Engineer: The target is the flagellar secretion chaperone FliS from Psychromonas: MLMSKRPNNAYKKTQVEAQAAASTSIELIRMLHVKLSEEIDKISFHIERKNIELKATAAQKSMDILIALDSSLDLSSGNELINNLHRIYEYSIRQIYEASKNNDVAEINKLKPILQDIKEGWEGLSA

The starting design is a 65-residue minibinder: NLFGLSPAPREDTREGLAWLIALAQDPNVEDPEQRELARKSRKFMRRVTRVPRHIFGPGSDGDDQ

Computed backbone of the complex, before any changes:
């Protein structure tokens, strides 16, 4: 075929496509973390104002976002990064559920810096 | 689904992350842009490794009731 007149354009294109897919993935994850941070802030705000229905909504949205983030992880790889992210997201889902159930603002406040650290990690990749 | 975002994992997202991880672990990356991305990825990996230790502690691997 005529591929021989161009040096490895198929190989170079494949690497560019892979990098673009990774960048798109990272950006989606970053956007989910932005929304997660917003919803978690709403949980503590509504606990303090005793807005039970709005608290429950923010908690459910937070957990749904974390479930989506966790679902993007391929645990079959055995990779340490993937496993650790899974543990963090799973822990966060449980902590939000318990803190919302118990109206425990202190537990929400403990979770925020953990998730902020992860969000900043993802942001460092997308810069 | 209520959120409208891709709540279920997408195959391209998993492939993108897998490629990034492979890049971070490749000692022979020659492309300068990819070398920088690999460096950033390794920094992120170290950050993520430290969080479980900080939260769960050394005994978190045991069946603690």
């Amino acid at each position: 075929m005529l591929m021989s007149k161009r040096p490895n354009n198929a190989y170079k294109k494949t690497q560019v496509e892979a990098q673009a897919a990774a960048s798109t993935s990272i950006e989606l994850i970053r956007m989910l973390h932005v929304k997660l941070s917003e919803e978690i802030d709403k949980i503590s705000f509504h606990i303090e104002r005793k807005n039970i229905e709005l608290k429950a909504t923010a908690a459910q949205k937070s957990m749904d976002i974390l479930i989506a983030l966790d679902s993007s992880l391929d645990l079959s790889s055995g990779n340490e990064l993937i496993n650790n992210l899974h543990r963090i997201y799973e822990y966060s889902i449980r902590q939000i559920y318990e803190a919302s159930k118990n109206n425990d603002v202190a537990e929400i406040n403990k979770l925020k810096p953990i998730l902020q650290d992860i969000k900043e990690g993802w942001e460092g990749l997308s810069a | 689904n209520l959120f409208g975002l891709s709540p279920a994992p997408r195959e391209d997202t998993r492939e993108g992350l897998a490629w990034l991880i492979a890049l971070a672990q490749d000692p022979n990356v020659e492309d300068p842009e990819q070398r920088e991305l690999a460096r950033k990825s390794r920094k992120f990996m170290r950050r993520v490794t430290r969080v479980p230790r900080h939260i769960f502690g050394p005994g978190s691997d045991g069946d603690d009731q």

What is the site like?

Analyst: It is mostly helical, drawing on target residues from Gln15 to Leu32, Asp64 to Tyr91, and Ile114 to Ala127. All structures and outcomes here are computed predictions, with no experiment behind them.

Engineer: The first round makes the change Ser41Phe, in the binder's second helix. How does it do?

Analyst: It scores level with the start, which remains the best design so far. The start has no reliably predicted pose, so there are no old contacts to compare. Phe41 rests against the target's Leu81 and Leu125, a reasonable hydrophobic match that brings no clear gain.

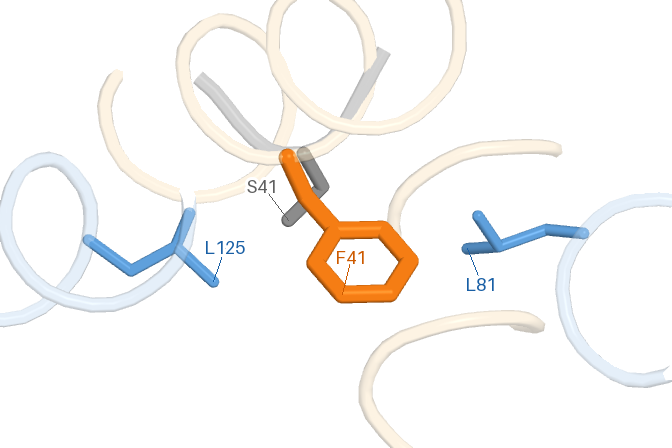
Ser41Phe, with the old side chain in gray, the new one in orange, and the target's Leu81 and Leu125 in blue. Each close-up shows one of several predicted models, with close polar atoms joined by dashes; the description keeps to bonds found in a majority of the models.

Engineer: What about Glu33Gln, in the same helix?

Analyst: The modelled interface is essentially unchanged, and the start stays. This removes a negative charge while keeping the side chain's size, but the binder's placement is uncertain both before and after.

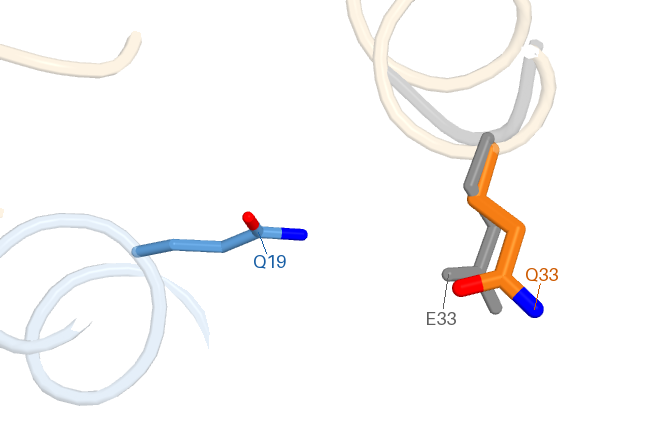
Glu33Gln, shown with the target's Gln19.

Engineer: And Gln25Glu, in the binder's first helix?

Analyst: It ties with the start and is set aside. Glu25 forms a hydrogen bond to Asn79 in a target loop, but that polar contact comes with no overall benefit.

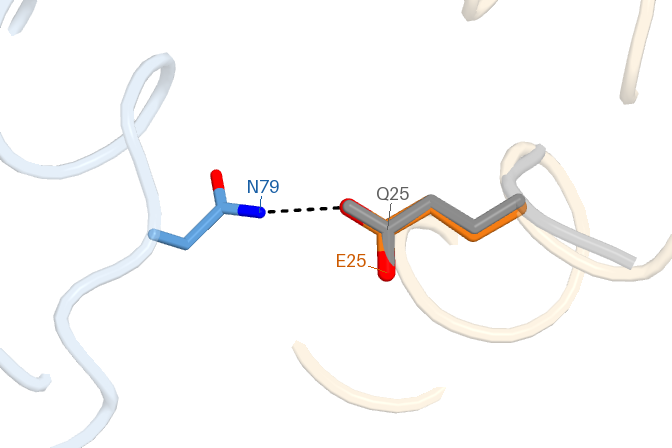
Gln25Glu, shown with the target's Asn79.

Engineer: What does Thr49Lys do in the second helix?

Analyst: The modelled interface improves, making this the best design so far. Where the start has no settled pose, Lys49 now lies against the target's Glu80 and forms a salt bridge with it. A long, positive side chain can reach that carboxylate, which plausibly helps position the binder.

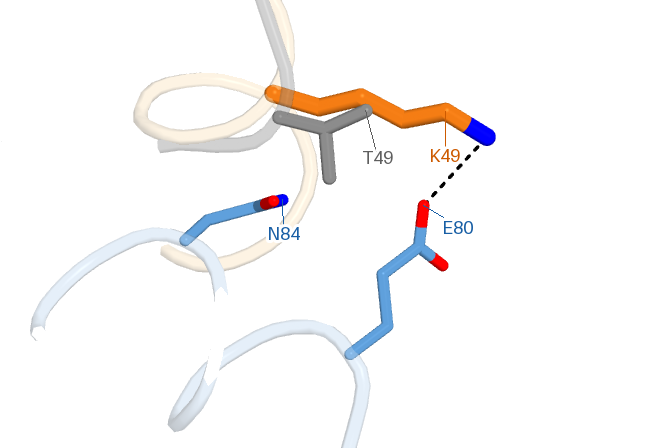
Thr49Lys, shown with the target's Glu80 and Asn84.

Engineer: With Lys49 carried forward, how does Phe44Ser fare, also in the second helix?

Analyst: It scores far below the best design so far. Phe44 packs against the target's Leu81, Leu85, Gly121, Trp122 and Leu125, and with serine the binder can no longer be placed with confidence. A small polar group probably leaves that hydrophobic patch uncovered.

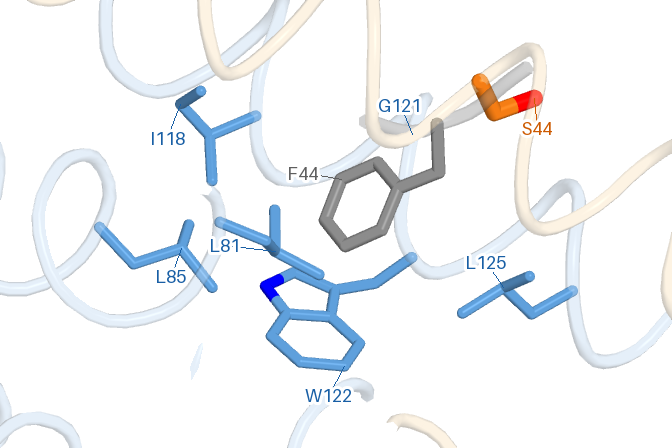
Phe44Ser laid onto the earlier design's pose, with the target's Leu81, Leu85, Ile118, Gly121, Trp122 and Leu125.

Engineer: And Phe44Met at the same position?

Analyst: The modelled interface deteriorates sharply, so Phe44 stays. The ring's contacts again give way to an uncertain pose. Methionine is hydrophobic, so greasiness alone seems insufficient. Glycine has no side chain, and the target's Gly121 may leave a hollow that a broad, rigid ring fills better than a thin, flexible chain.

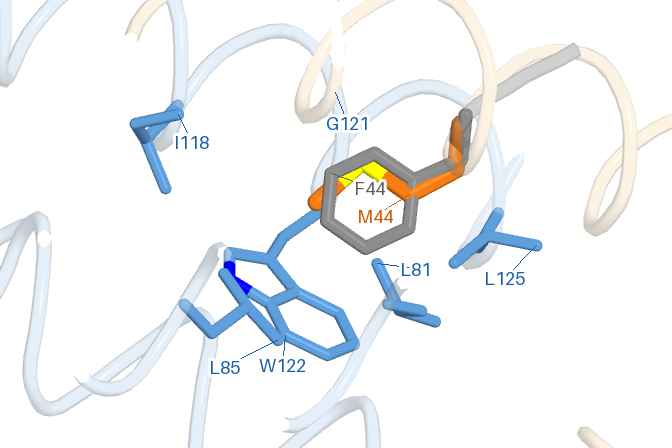
Phe44Met, shown with the target's Leu81, Leu85, Ile118, Gly121, Trp122 and Leu125.

Engineer: The next round is Gly16Ser, in the first helix. What happens?

Analyst: It scores far above the best design so far and takes its place. Gly16 only grazes the target's Ala21, Ala22 and Ser25. The binder's Ser16 sits against Ala22 and makes hydrogen bonds to Ser25 and the backbone of Ala21. The gain could come from those bonds, from filling a small gap, or from replacing a flexible glycine within a helix. This round cannot separate them.

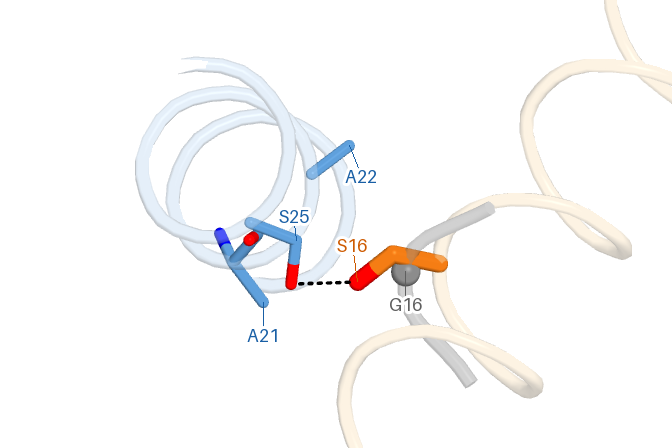
Gly16Ser, shown with the target's Ala21, Ala22 and Ser25.

Engineer: On the design with Ser16 and Lys49, what comes of Lys40Arg in the second helix?

Analyst: It scores about the same and is not kept. Lys40 just brushes the target's Gly124, Leu125 and Ala127, whereas arginine lies along Leu125 and Ala127 and hydrogen-bonds to the latter's backbone. The binder's Leu5, Val51 and Pro52 also gain packing against the target's Leu32, Ile118 and Ile88, respectively. The contacts don't explain why these additions bring no advantage.

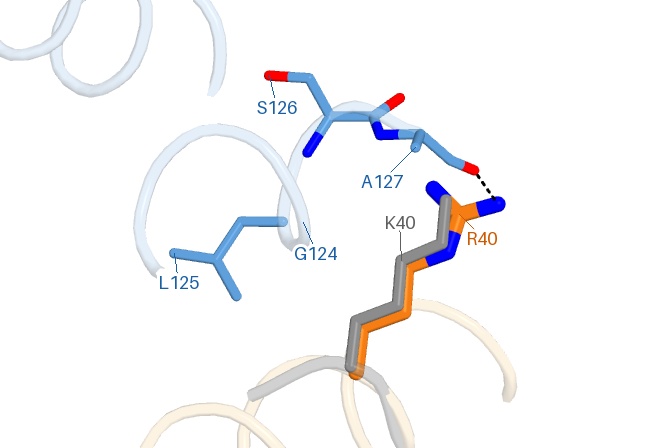
Lys40Arg, shown with the target's Gly124, Leu125, Ser126 and Ala127.

Engineer: How about Arg47Leu, further along that helix?

Analyst: The modelled interface holds steady, and Arg47 is retained. The arginine forms salt bridges with the target's Asp117 and Glu120, hydrogen-bonds to the Asp117 backbone, and packs against those residues and Gly121. Leucine keeps only the packing with Asp117, while the binder's Leu5 and Pro52 pick up the target's Leu32 and Ile88. Either these gains offset the loss, or the charge pairs contribute less than they appear to.

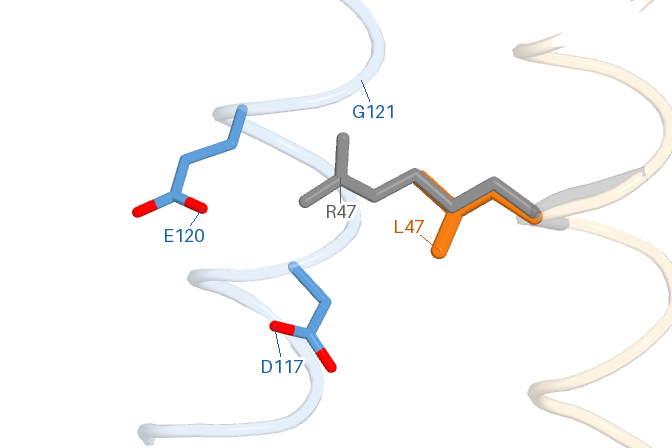
Arg47Leu, shown with the target's Asp117, Glu120 and Gly121.

Engineer: And next door, Val48Tyr?

Analyst: That scores far below the best design so far and is dropped. Val48 nestles against the target's Leu81, Asn84 and Leu85, while the tyrosine variant has no dependable pose. A space that suits compact valine is probably too tight for a long aromatic side chain.

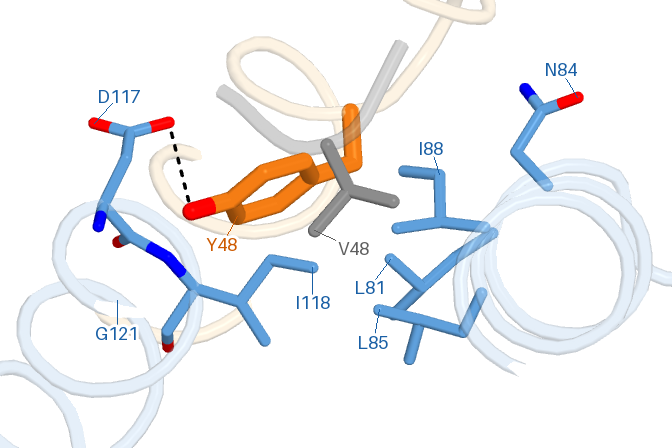
Val48Tyr, shown with target residues including Leu81, Asn84, Leu85 and Ile88.

Engineer: Back in the first helix, what does Ser16Ala do?

Analyst: It scores on a par with the serine design, which stays. Alanine keeps the packing against the target's Ala22 but loses the hydrogen bonds to Ala21 and Ser25. Elsewhere, the binder's Phe3 gains contact with the target's Leu32, and the binder's Thr13 loses contact with Ser25. Those hydrogen bonds therefore look dispensable. Serine's advantage over glycine more likely lies in what it shares with alanine: a small side chain for packing and a less flexible backbone.

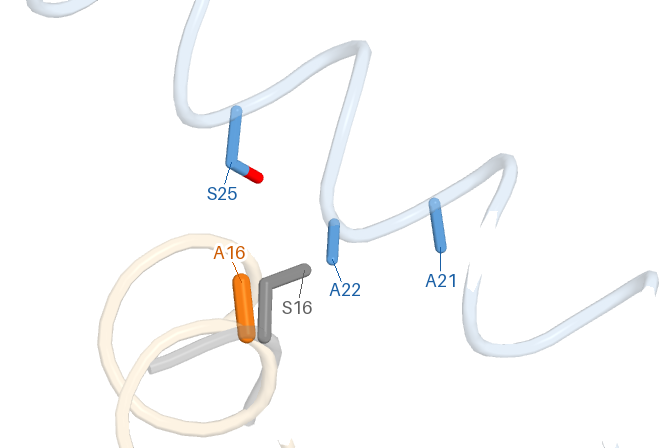
Ser16Ala, shown with the target's Ala21, Ala22 and Ser25.

Engineer: How does Phe44Leu compare, in the second helix?

Analyst: The modelled interface deteriorates, so the change is discarded. Leucine still meets the target's Gly121, Trp122 and Leu125 but no longer reaches Leu81. The binder's Arg47 also loses packing against Glu120 and Gly121, although its Leu20 and Lys40 gain contact with Leu125. Leucine seems to fill only part of the space the ring occupies.

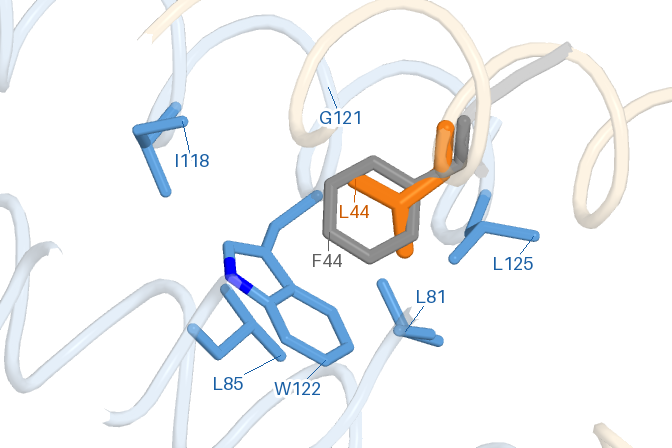
Phe44Leu, shown with the target's Leu81, Leu85, Ile118, Gly121, Trp122 and Leu125.

Engineer: What about Glu33Lys, a charge reversal in that helix?

Analyst: It leaves the modelled interface much as it is, and Glu33 stays. Glutamate and lysine alike make only glancing contact with the target's Gln19. Together with Glu33Gln, this suggests that charge matters little at this position.

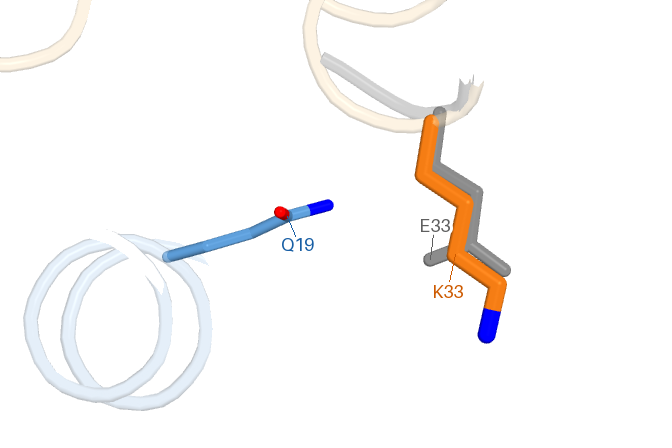
Glu33Lys, shown with the target's Gln19.

Engineer: This round pairs Leu20Trp in the first helix with Phe44Leu in the second. What is the result?

Analyst: The pair scores far below the best design so far, and neither change is kept. Beforehand, Leu20 lightly touches the target's Ile26 and Leu125, and Phe44 covers Leu81, Gly121, Trp122 and Leu125. Afterwards the pose is uncertain. Phe44Leu alone costs less on the same design, so tryptophan appears to add damage, perhaps through crowding, though Leu20Trp is not tried by itself.

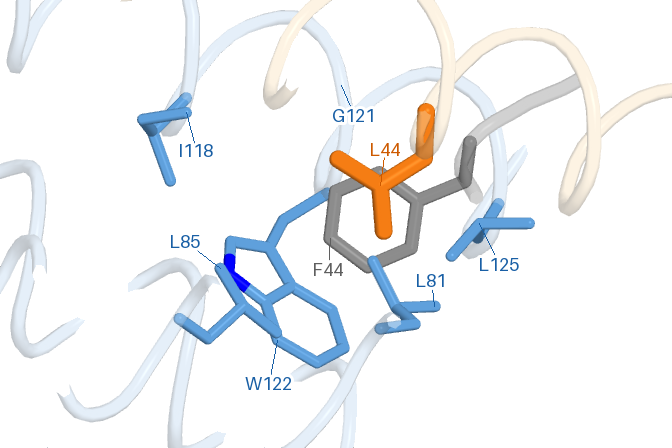
Phe44Leu from the paired changes, shown with the target's Leu81, Leu85, Ile118, Gly121, Trp122 and Leu125.

Engineer: And Ser41Met, in the second helix?

Analyst: Here the modelled interface improves, giving a new best design so far. Ser41 hardly reaches the target's Leu125, whereas methionine packs against it. The binder's Pro52 gains contact with the target's Ile88, while the binder's Thr13 loses the target's Ile29. Methionine plausibly extends the hydrophobic cover beside the binder's Phe44. Phenylalanine at position 41 also reaches Leu125, without a gain, but on the starting design, so the difference could reflect either side-chain shape or the other changes.

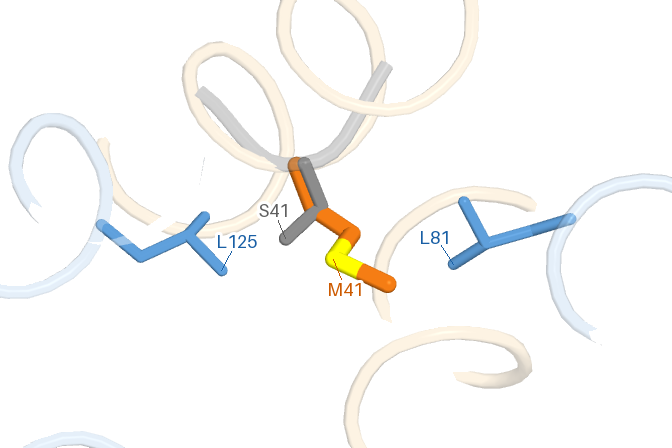
Ser41Met, shown with the target's Leu81 and Leu125.

Engineer: With Met41 in place, what follows from Thr13Ile in the first helix together with Pro52Arg in the second?

Analyst: Together they score above the best design so far, and both are kept. Ile13 retains threonine's packing against the target's Ser25 and Ser72 and adds Ile29, a natural partner for a hydrophobic side chain. Arg52 retains proline's packing against the target's Asn84 and Ile88 and adds a hydrogen bond to Asn84, though it brings a positive charge close to the target's Arg87. Removing proline may also steady the helix. Elsewhere, the binder's Arg10 gains a hydrogen bond to the target's Ser71, and the binder's Ile55 settles against Ile88. Neither change is tried alone, so the credit belongs to the pair.

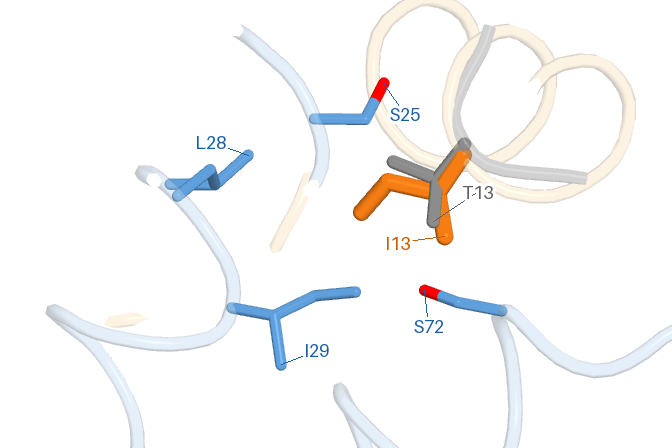
Thr13Ile, shown with the target's Ser25, Leu28, Ile29 and Ser72.

Engineer: Which design is best overall?

Analyst: The one carrying Thr13Ile, Gly16Ser, Ser41Met, Thr49Lys and Pro52Arg. It scores far above the start and has a confidently predicted interface. Its sequence is: NLFGLSPAPREDIRESLAWLIALAQDPNVEDPEQRELARKMRKFMRRVKRVRRHIFGPGSDGDDQ

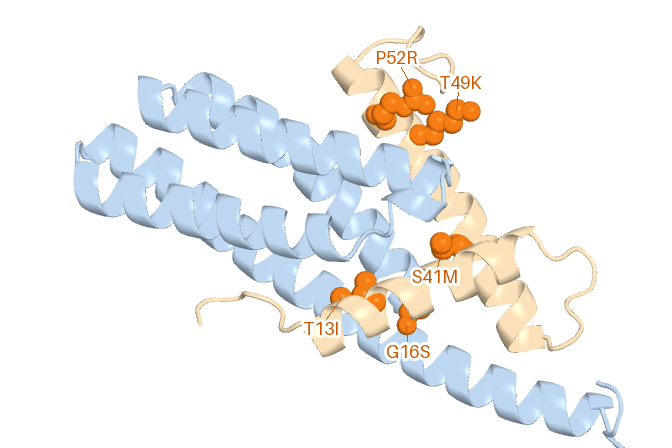
The whole final complex, with the target in pale blue, the binder in pale orange, and the side chains that differ from the start as orange spheres.

Engineer: So what does this target want from a binder?

Analyst: The predictions favor closely fitted hydrophobic packing from both helices. On the binder's second helix, that means Phe44 over the patch around the target's Leu81, Gly121, Trp122 and Leu125, with compact Val48 and flexible, nonpolar Met41 on either side. They also favor a positive Lys49 facing the target's Glu80.

On the first helix, they favor a small side chain at position 16, serine or alanine, against the target's Ala22. The binder's Ile13 and Arg52 are favored as a pair. Its Leu17, Trp19, Ile21, Ile55 and Phe56 also pack in the model, but no round probes them. Binder positions 33, 40 and 47 tolerate the changes tried, even where hydrogen bonds or salt bridges come or go.

The predictions argue against glycine at binder position 16, serine, methionine or leucine in place of the ring at 44, tyrosine at 48, and probably tryptophan at 20.